Notebook: nanobody mutations against an actinomycete methylated-DNA–protein-cysteine S-methyltransferase

Three tyrosines in a row, on a loop near the end of the target chain, are the most distinctive feature of this site. They offer a nanobody broad aromatic surface, with charged and polar groups close by. The target is methylated-DNA–[protein]-cysteine S-methyltransferase from Actinomycetes, a family that repairs alkylated DNA by moving the alkyl group onto one of its own cysteines.

Target sequence: MYAATVPTPLGPFTLVTVPDGILAAGFTEDPAVLLTELPGRWRERRPARRGALEPYTSAVTAYFDGELAAIDALSVVQSGSDFRLAAWREMRRVKPGATVSYQELAARAGSPGAARAAGAACAYNLVPLVVPCHRVRRSDGTLGNYYYGLDAKRWLLAHESGSGVQ

Starting nanobody sequence: QVQLQESGGGSVQAGGSLKLSCAASGRPVSSLVLGWFRQAPGQDREFVATIYVGGSTNYADSVKGRFTISRDNAKNTGYLQMNSLKPEDTAVYYCAAWTRGSSDSGDEYDYWGQGTQVTVSS

In silico complex, binder last:
Amino acid sequence: MYAATVPTPLGPFTLVTVPDGILAAGFTEDPAVLLTELPGRWRERRPARRGALEPYTSAVTAYFDGELAAIDALSVVQSGSDFRLAAWREMRRVKPGATVSYQELAARAGSPGAARAAGAACAYNLVPLVVPCHRVRRSDGTLGNYYYGLDAKRWLLAHESGSGVQ
Amino acid sequence: QVQLQESGGGSVQAGGSLKLSCAASGRPVSSLVLGWFRQAPGQDREFVATIYVGGSTNYADSVKGRFTISRDNAKNTGYLQMNSLKPEDTAVYYCAAWTRGSSDSGDEYDYWGQGTQVTVSS
Repeated sequence: MYAATVPTPLGPFTLVTVPDGILAAGFTEDPAVLLTELPGRWRERRPARRGALEPYTSAVTAYFDGELAAIDALSVVQSGSDFRLAAWREMRRVKPGATVSYQELAARAGSPGAARAAGAACAYNLVPLVVPCHRVRRSDGTLGNYYYGLDAKRWLLAHESGSGVQ
Repeated sequence: QVQLQESGGGSVQAGGSLKLSCAASGRPVSSLVLGWFRQAPGQDREFVATIYVGGSTNYADSVKGRFTISRDNAKNTGYLQMNSLKPEDTAVYYCAAWTRGSSDSGDEYDYWGQGTQVTVSS
């Protein structure tokens, strides 16, 4: 188990990885914070910290440098209900510069009308950015919420559409 | 697992100030989204303020400019500074936490304190 931190315009972004992929990520300097959010078998582990963790650290840097597809091939390791796994998979099919509503995400994940459960999938996404819950918004065009705040969500959406945040 | 305990409630005259505290345990307060909510008798619980993991904040329109949410990571405690209090601010105030851990509630905030009463007399 390894951890690495990448500086970004939104602050430090930390990834925790295992051989199969990204286990957790977030806008924090501290990988211990991410471990407390994982299933119990992972919480007591101590990741070896690294300055670079390929392919992850270069891909995240490239994304923030404008190569928006650079993170698409990164593997993630997620656990949850069948619906949550489907919702997270469908989030990754939403391309940068596009958004879907919570209702549309729920339909794509196999449960039309389950917009509230789609909201929960966004709220409990342990691999933000790579699993792009920031691309899910309300059907009226308002942003909904985001674990790192609405300024961060607006920034990511503007970055992906080519519009700068003023 | 997060545990939250509010304190600092009480009675105050209109125009007065109170500072609520929310002592957190189980997780660093810096690693969770902390919110304040309130509920007056016979009403639904309403949003008051949020401080996000990155430190940005959001407020209900009814409290903007009067209330300030903050946290002290060393004390593992969140705060709600309430100034220019009005009788309509009378309610039970709840601290709540949003974590990215599993939750059966389906709501964003998955941990709640017991509440502290604030009474503002005219």

Every structure and every verdict here was computed, not measured: each change was judged from the modelled complex and the scores of its interface.

The tyrosines are Y146, Y147 and Y148. In the starting model, V33 in CDR1 and V53 in CDR2 of the nanobody lay against Y147, while Y52 in CDR2 covered Y148 and hydrogen-bonded to N145. From CDR3, W98 reached the tyrosine loop and A123, R100 formed a salt bridge with the target's E37, and D107 formed another with its R116. Residues are numbered sequentially along each chain, so the nanobody numbers follow no antibody scheme.

The first step combined S31F in CDR1 with G106R in CDR3. The pair was predicted to bind better and became the parent sequence. S31 had touched only V33 of the target; F31 also reached A32 and T36, and the backbone hydrogen bond to Y147 stayed. Position 106 had only marginal contact with R116 and A120 before and after. The larger aromatic surface at 31 may have helped, but the two mutations were not separated.

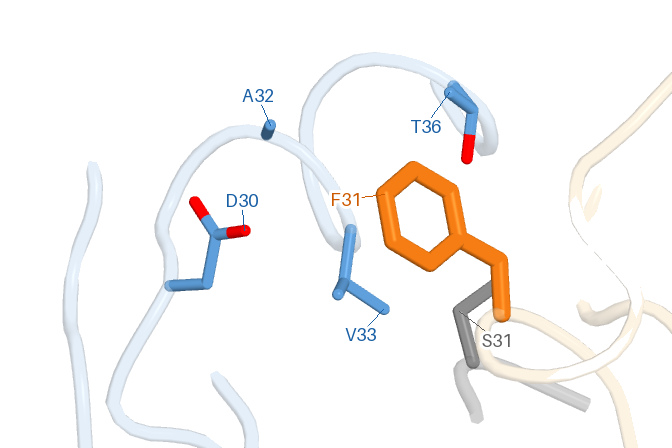
S31F, with the old side chain in gray, the new one in orange, and target residues D30, A32, V33 and T36 in blue. Here and below, any dashes link polar atoms that lie close in one sampled model; the text counts only contacts that most of the models share.

The next step was Y52L+R100F, one mutation in CDR2 and one in CDR3. It was far less likely to bind, by the model, and the parent sequence stayed. Y52 had hydrogen-bonded to N145 and covered Y148 and G149. R100 had bridged to E37 and hydrogen-bonded to Y148 and to the backbone of A25 and N125. No reliable placement came back for the double mutant. Both replacements are nonpolar and could not keep those polar links, a likely reason for the loss, though the share of each is unknown.

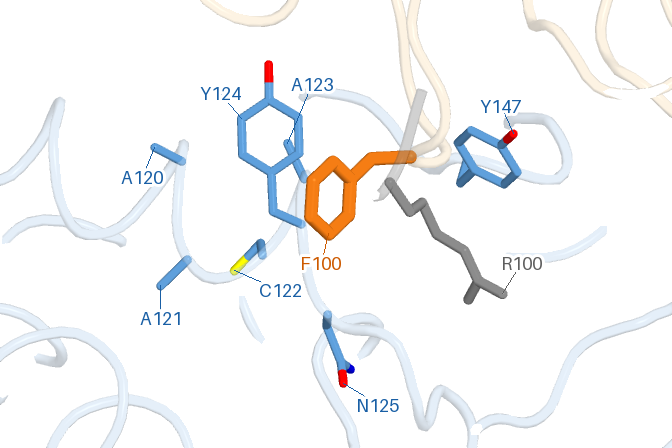
R100F laid onto the earlier design's pose, near target residues A123, Y124, N125 and Y147.

Then came G101L, a single mutation next to R100 in CDR3. It was predicted to be severely harmful, so it was not kept. G101 had made only slight contact with E37 and Y124, and with leucine the model no longer gave a trustworthy complex. A bulky side chain probably did not fit where glycine had none.

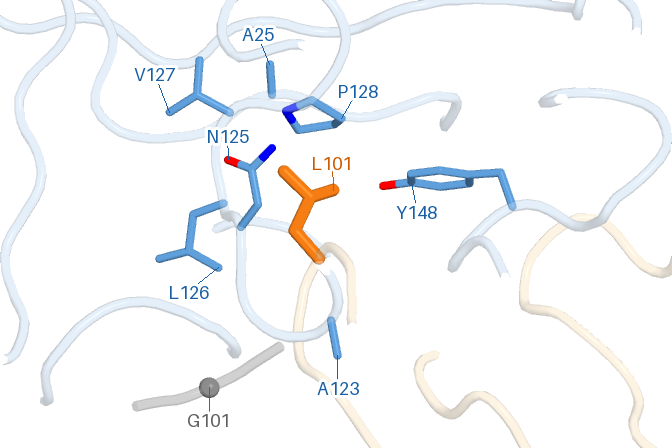
G101L laid onto the earlier design's pose, near target residues A25, A123, N125 and L126.

S103D+D107N followed, both in CDR3. Together they were predicted to impair binding badly, and the parent sequence was unchanged. The backbone of S103 had bonded to R84, while D107 had paired with R116 and bonded through its backbone to Y124. The changed loop could not be placed with confidence. Asparagine carries no charge, so the salt bridge to R116 could not persist; that may explain much of the drop, but S103D was never tried alone.

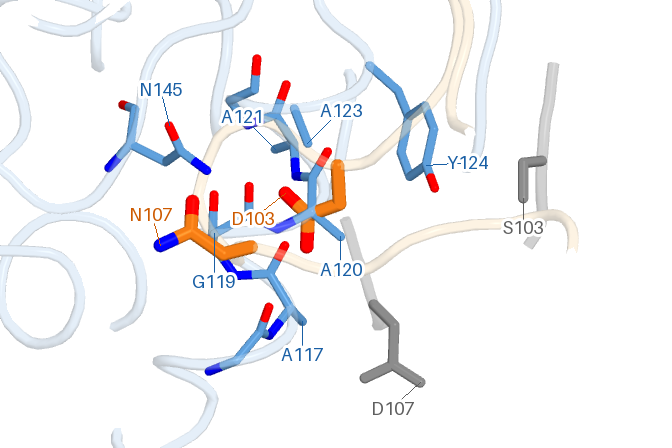
D107N and S103D laid onto the earlier design's pose, near target residues R116, A123, Y124 and N145.

The following step, E108Q, changed one acid in CDR3 to its uncharged counterpart. By the model it was much less likely to bind, and it was dropped. Q108 itself kept the hydrogen bond to N145 and the backbone bond to Y124, and even touched A123. The losses were elsewhere: Y52 left Y148, and W98 lost its hydrogen bond to the backbone of A123 and its contact with N145. Loss of the negative charge is the obvious chemical difference, but the contacts do not show why it should matter so much.

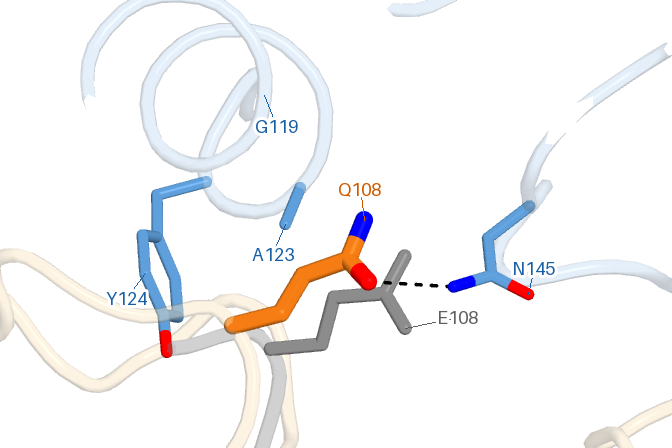
E108Q, near target residues G119, A123, Y124 and N145.

W98F+S103F was tried next, again within CDR3. The pair was predicted to bind far worse, leaving the parent sequence in place. W98 had lain against A123, Y124, N145, Y146 and Y147 and hydrogen-bonded to the backbone of A123; S103 had held R84 through its own backbone. The model lost its confident view of the interface. Phenylalanine is aromatic but cannot form tryptophan's hydrogen bond, which may have contributed, alongside the added bulk at 103.

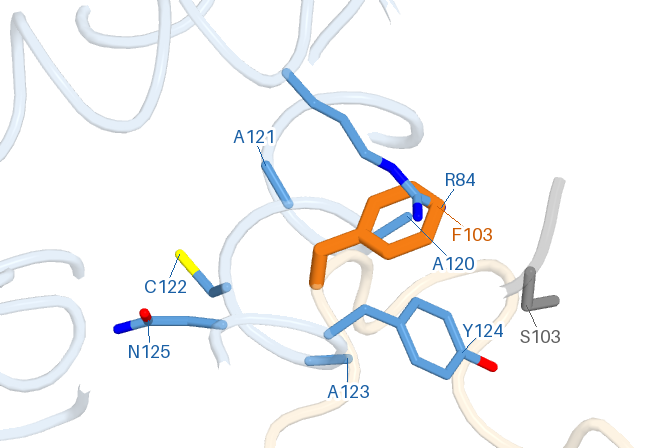
S103F laid onto the earlier design's pose, near target residues R84, A123, Y124 and N125.

V53N was a single mutation in CDR2. It was predicted to be strongly harmful and was set aside. V53 had rested against the ring of Y147, and with asparagine there the predicted complex became unreliable. A polar side chain is probably a poor substitute for a greasy one against that tyrosine.

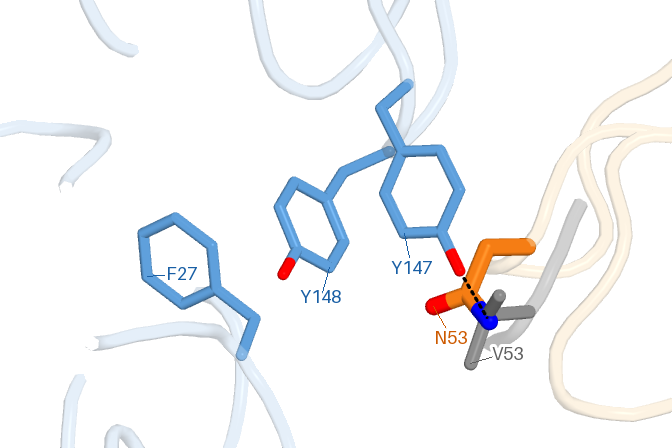
V53N, near target residues F27, Y147 and Y148.

D110N, near the end of CDR3, came next. It was predicted to be helpful and was carried forward, so the parent sequence now held F31, R106 and N110. D110 had touched Y124, and N110 did the same. The mutation removes a negative charge at nearly constant size, but the listed contacts do not account for the gain.

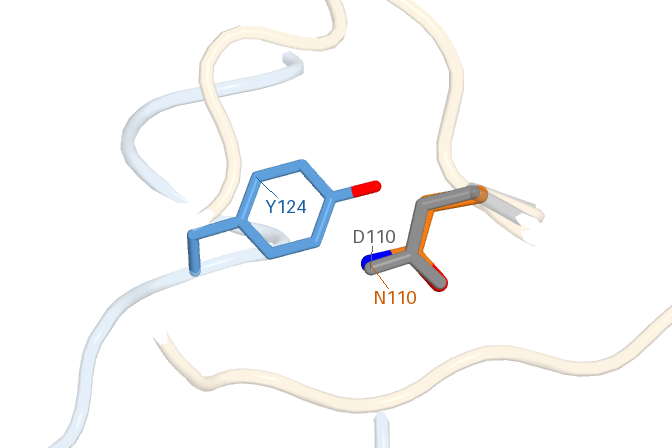
D110N, beside target residue Y124.

With that parent sequence, W98F+G101R was the next step. It was predicted to impair binding severely, and was rejected. W98 had made its hydrogen bond to the backbone of A123 and lain along N145, Y146 and Y147, while G101 only brushed E37 and L126. Neither new side chain could be placed dependably. An arginine might have been expected to suit E37, yet its size may have been too much for the spot; the change at W98 clouds the reading.

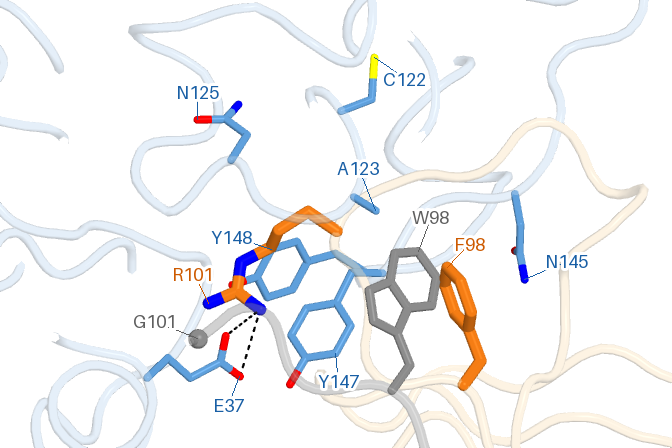
W98F and G101R, near target residues E37, A123, N145 and Y147.

S105M altered one small CDR3 residue. The model made it far less likely to bind, and the parent sequence stood. S105 had touched Y124 and used its backbone to bond with R84. With methionine, no dependable complex was returned. The much longer side chain may have had no room in this close-fitting part of the loop.

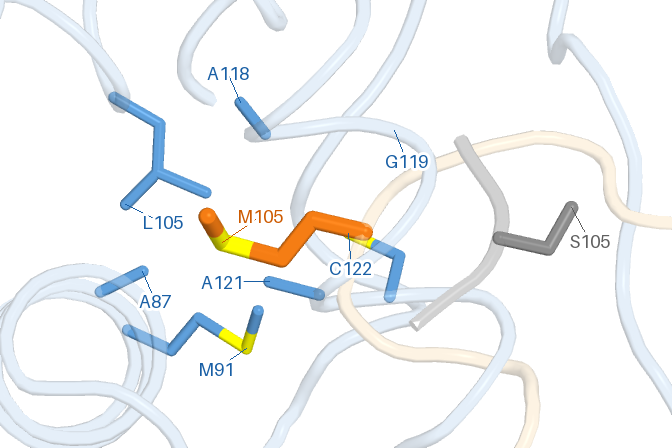
S105M laid onto the earlier design's pose, near target residues A87, M91, G119 and C122.

V33I+T99I paired a CDR1 mutation with one in CDR3. It was predicted to bind worse, though without the collapse seen in several other steps, and was not adopted. I33 still lay against Y147, as V33 had. I99 kept a faint touch on Y124 but lost the one on Y147, and the backbone bond from F31 to Y147 disappeared. Extra bulk may have shifted CDR1 slightly, although the pair does not show which isoleucine was responsible.

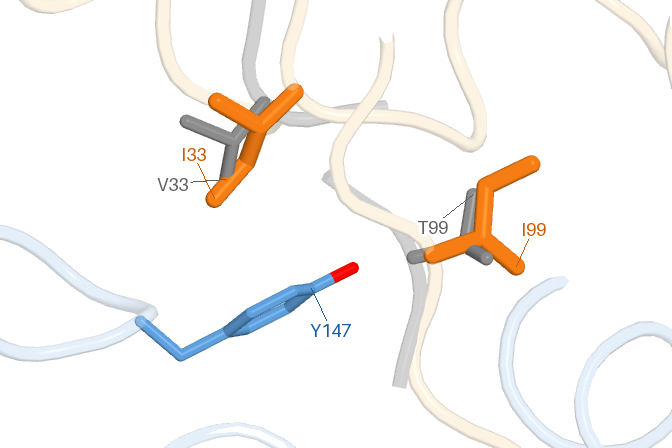
V33I and T99I, near target residue Y147.

F31H returned to the CDR1 position changed in the first step. It was predicted to be harmless, about level with the parent sequence, and F31 was retained. H31 kept its contact with V33 and its backbone bond to Y147 but gave up A32 and T36. Those extra contacts therefore seem to count for little in the prediction, perhaps because either aromatic ring can cover V33.

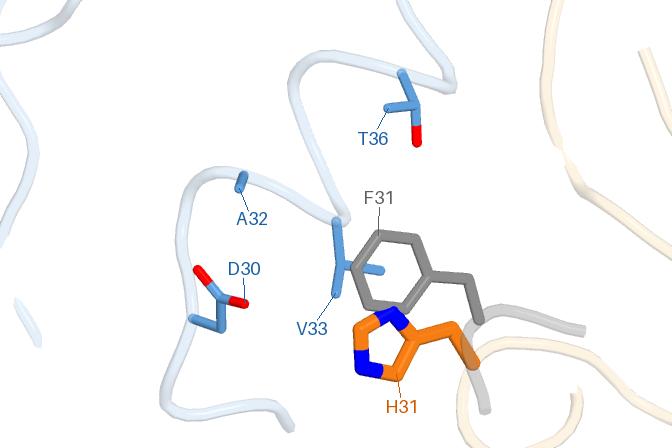
F31H, near target residues D30, A32, V33 and T36.

W98L+R100A trimmed two of the main CDR3 side chains at once. The double mutant was predicted to bind far worse and was discarded. W98 had supplied the aromatic contact with the tyrosine loop and the bond to A123's backbone; R100 had supplied the salt bridge to E37 and the bonds to A25, N125 and Y148. The model could not settle the resulting interface. Neither leucine nor alanine can make those polar links, which probably mattered, but the two losses cannot be weighed separately.

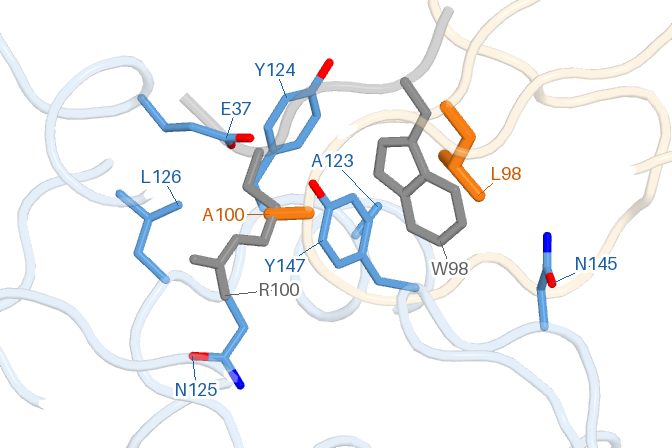
R100A and W98L, near target residues E37, A123, N145 and Y147.

R100H+G101D again changed neighbouring CDR3 residues. It was predicted to be harmful, but less drastically than the other changes at these positions, and the parent sequence remained. H100 still hydrogen-bonded to E37 and to the backbone of N125, but lost the salt bridge and the bonds to A25 and Y148. D101 lay near E37 and R43. Contacts from F31 and V53 to Y147, and from S103 to Y124, also went. Less positive charge at 100 and a new negative one at 101 probably suited E37 poorly.

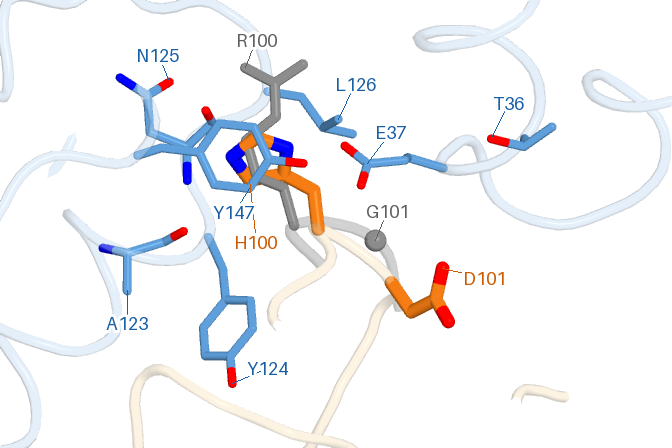
R100H and G101D, near target residues T36, E37, N125 and Y147.

V33L tested the CDR1 valine by itself. It was predicted to impair binding and was not carried forward. L33 kept its place against Y147, but F31 lost its backbone bond to Y147 and Y52 its hydrogen bond to N145. As with isoleucine, a slightly larger side chain may have disturbed its neighbours.

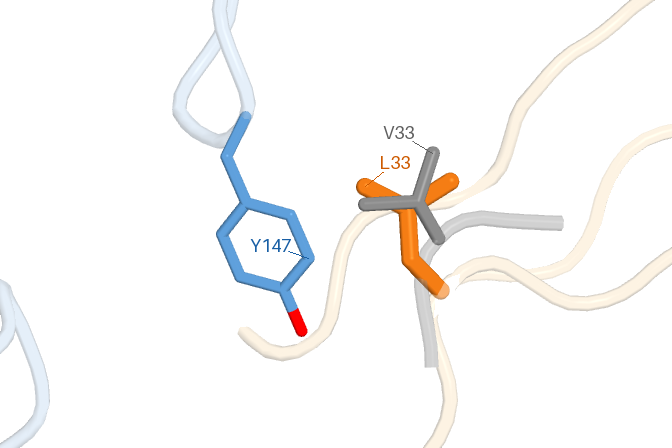
V33L, near target residue Y147.

S105G+E108D shortened two CDR3 side chains. By the model the pair was much less likely to bind, so the parent sequence was kept. S105 had touched Y124 and bonded to R84 through its backbone; E108 had hydrogen-bonded to N145 and lain against A123. No firm placement emerged. Aspartate keeps the charge but is shorter, so reach may matter at 108, though glycine's flexibility at 105 could equally be involved.

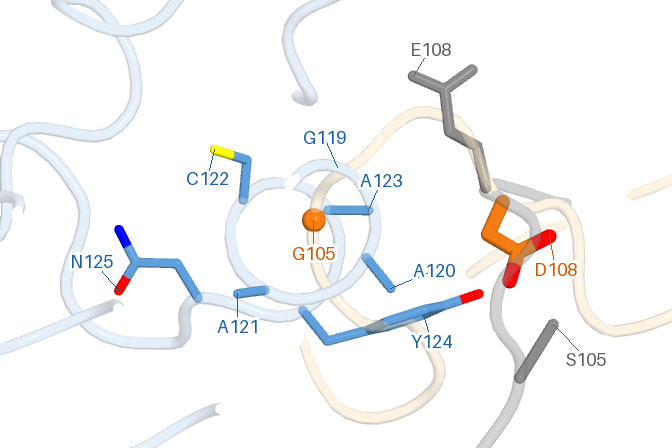
S105G and E108D laid onto the earlier design's pose, near target residues G119, A123, Y124 and N125.

The best design overall was the parent sequence carrying S31F, G106R and D110N, which was predicted to bind far better than the starting nanobody.

Final nanobody sequence: QVQLQESGGGSVQAGGSLKLSCAASGRPVSFLVLGWFRQAPGQDREFVATIYVGGSTNYADSVKGRFTISRDNAKNTGYLQMNSLKPEDTAVYYCAAWTRGSSDSRDEYNYWGQGTQVTVSS

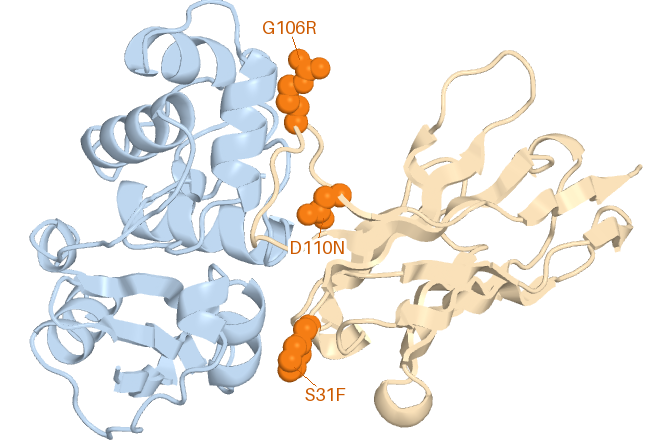
The whole final complex, with the target in pale blue, the nanobody in pale orange, and the changed side chains as orange spheres.

Taken together, the predictions favor a binder that meets the tyrosine loop with a few well-fitted side chains and surrounds it with matched charges. Against Y147, they favor small, nonpolar valines at 33 and 53: leucine at 33 and asparagine at 53 each did worse alone. Position 31 tolerates phenylalanine or histidine equally.

In CDR3, W98 and R100 carry much of the modelled interface. A large aromatic able to hydrogen-bond suits 98, and a long, positive side chain suits 100, facing E37. Every replacement tried there lost ground, but always in company, so their separate worth remains open. The same caution covers Y52, S103 and D107, although an acid at 107 makes sense opposite R116.

The clearer CDR3 warnings come from single mutations. Leucine at 101 and methionine at 105 were both predicted to be very harmful, so these positions are best kept small. Glutamate at 108 is favored over glutamine, while asparagine is favored over aspartate at 110, for reasons the contacts leave unclear. R106 came in with F31 and has no proven value of its own; it sits close to the like-charged R116. What to avoid, then, is added bulk at the tight positions, polar groups against Y147, and the loss of charges that already have a partner.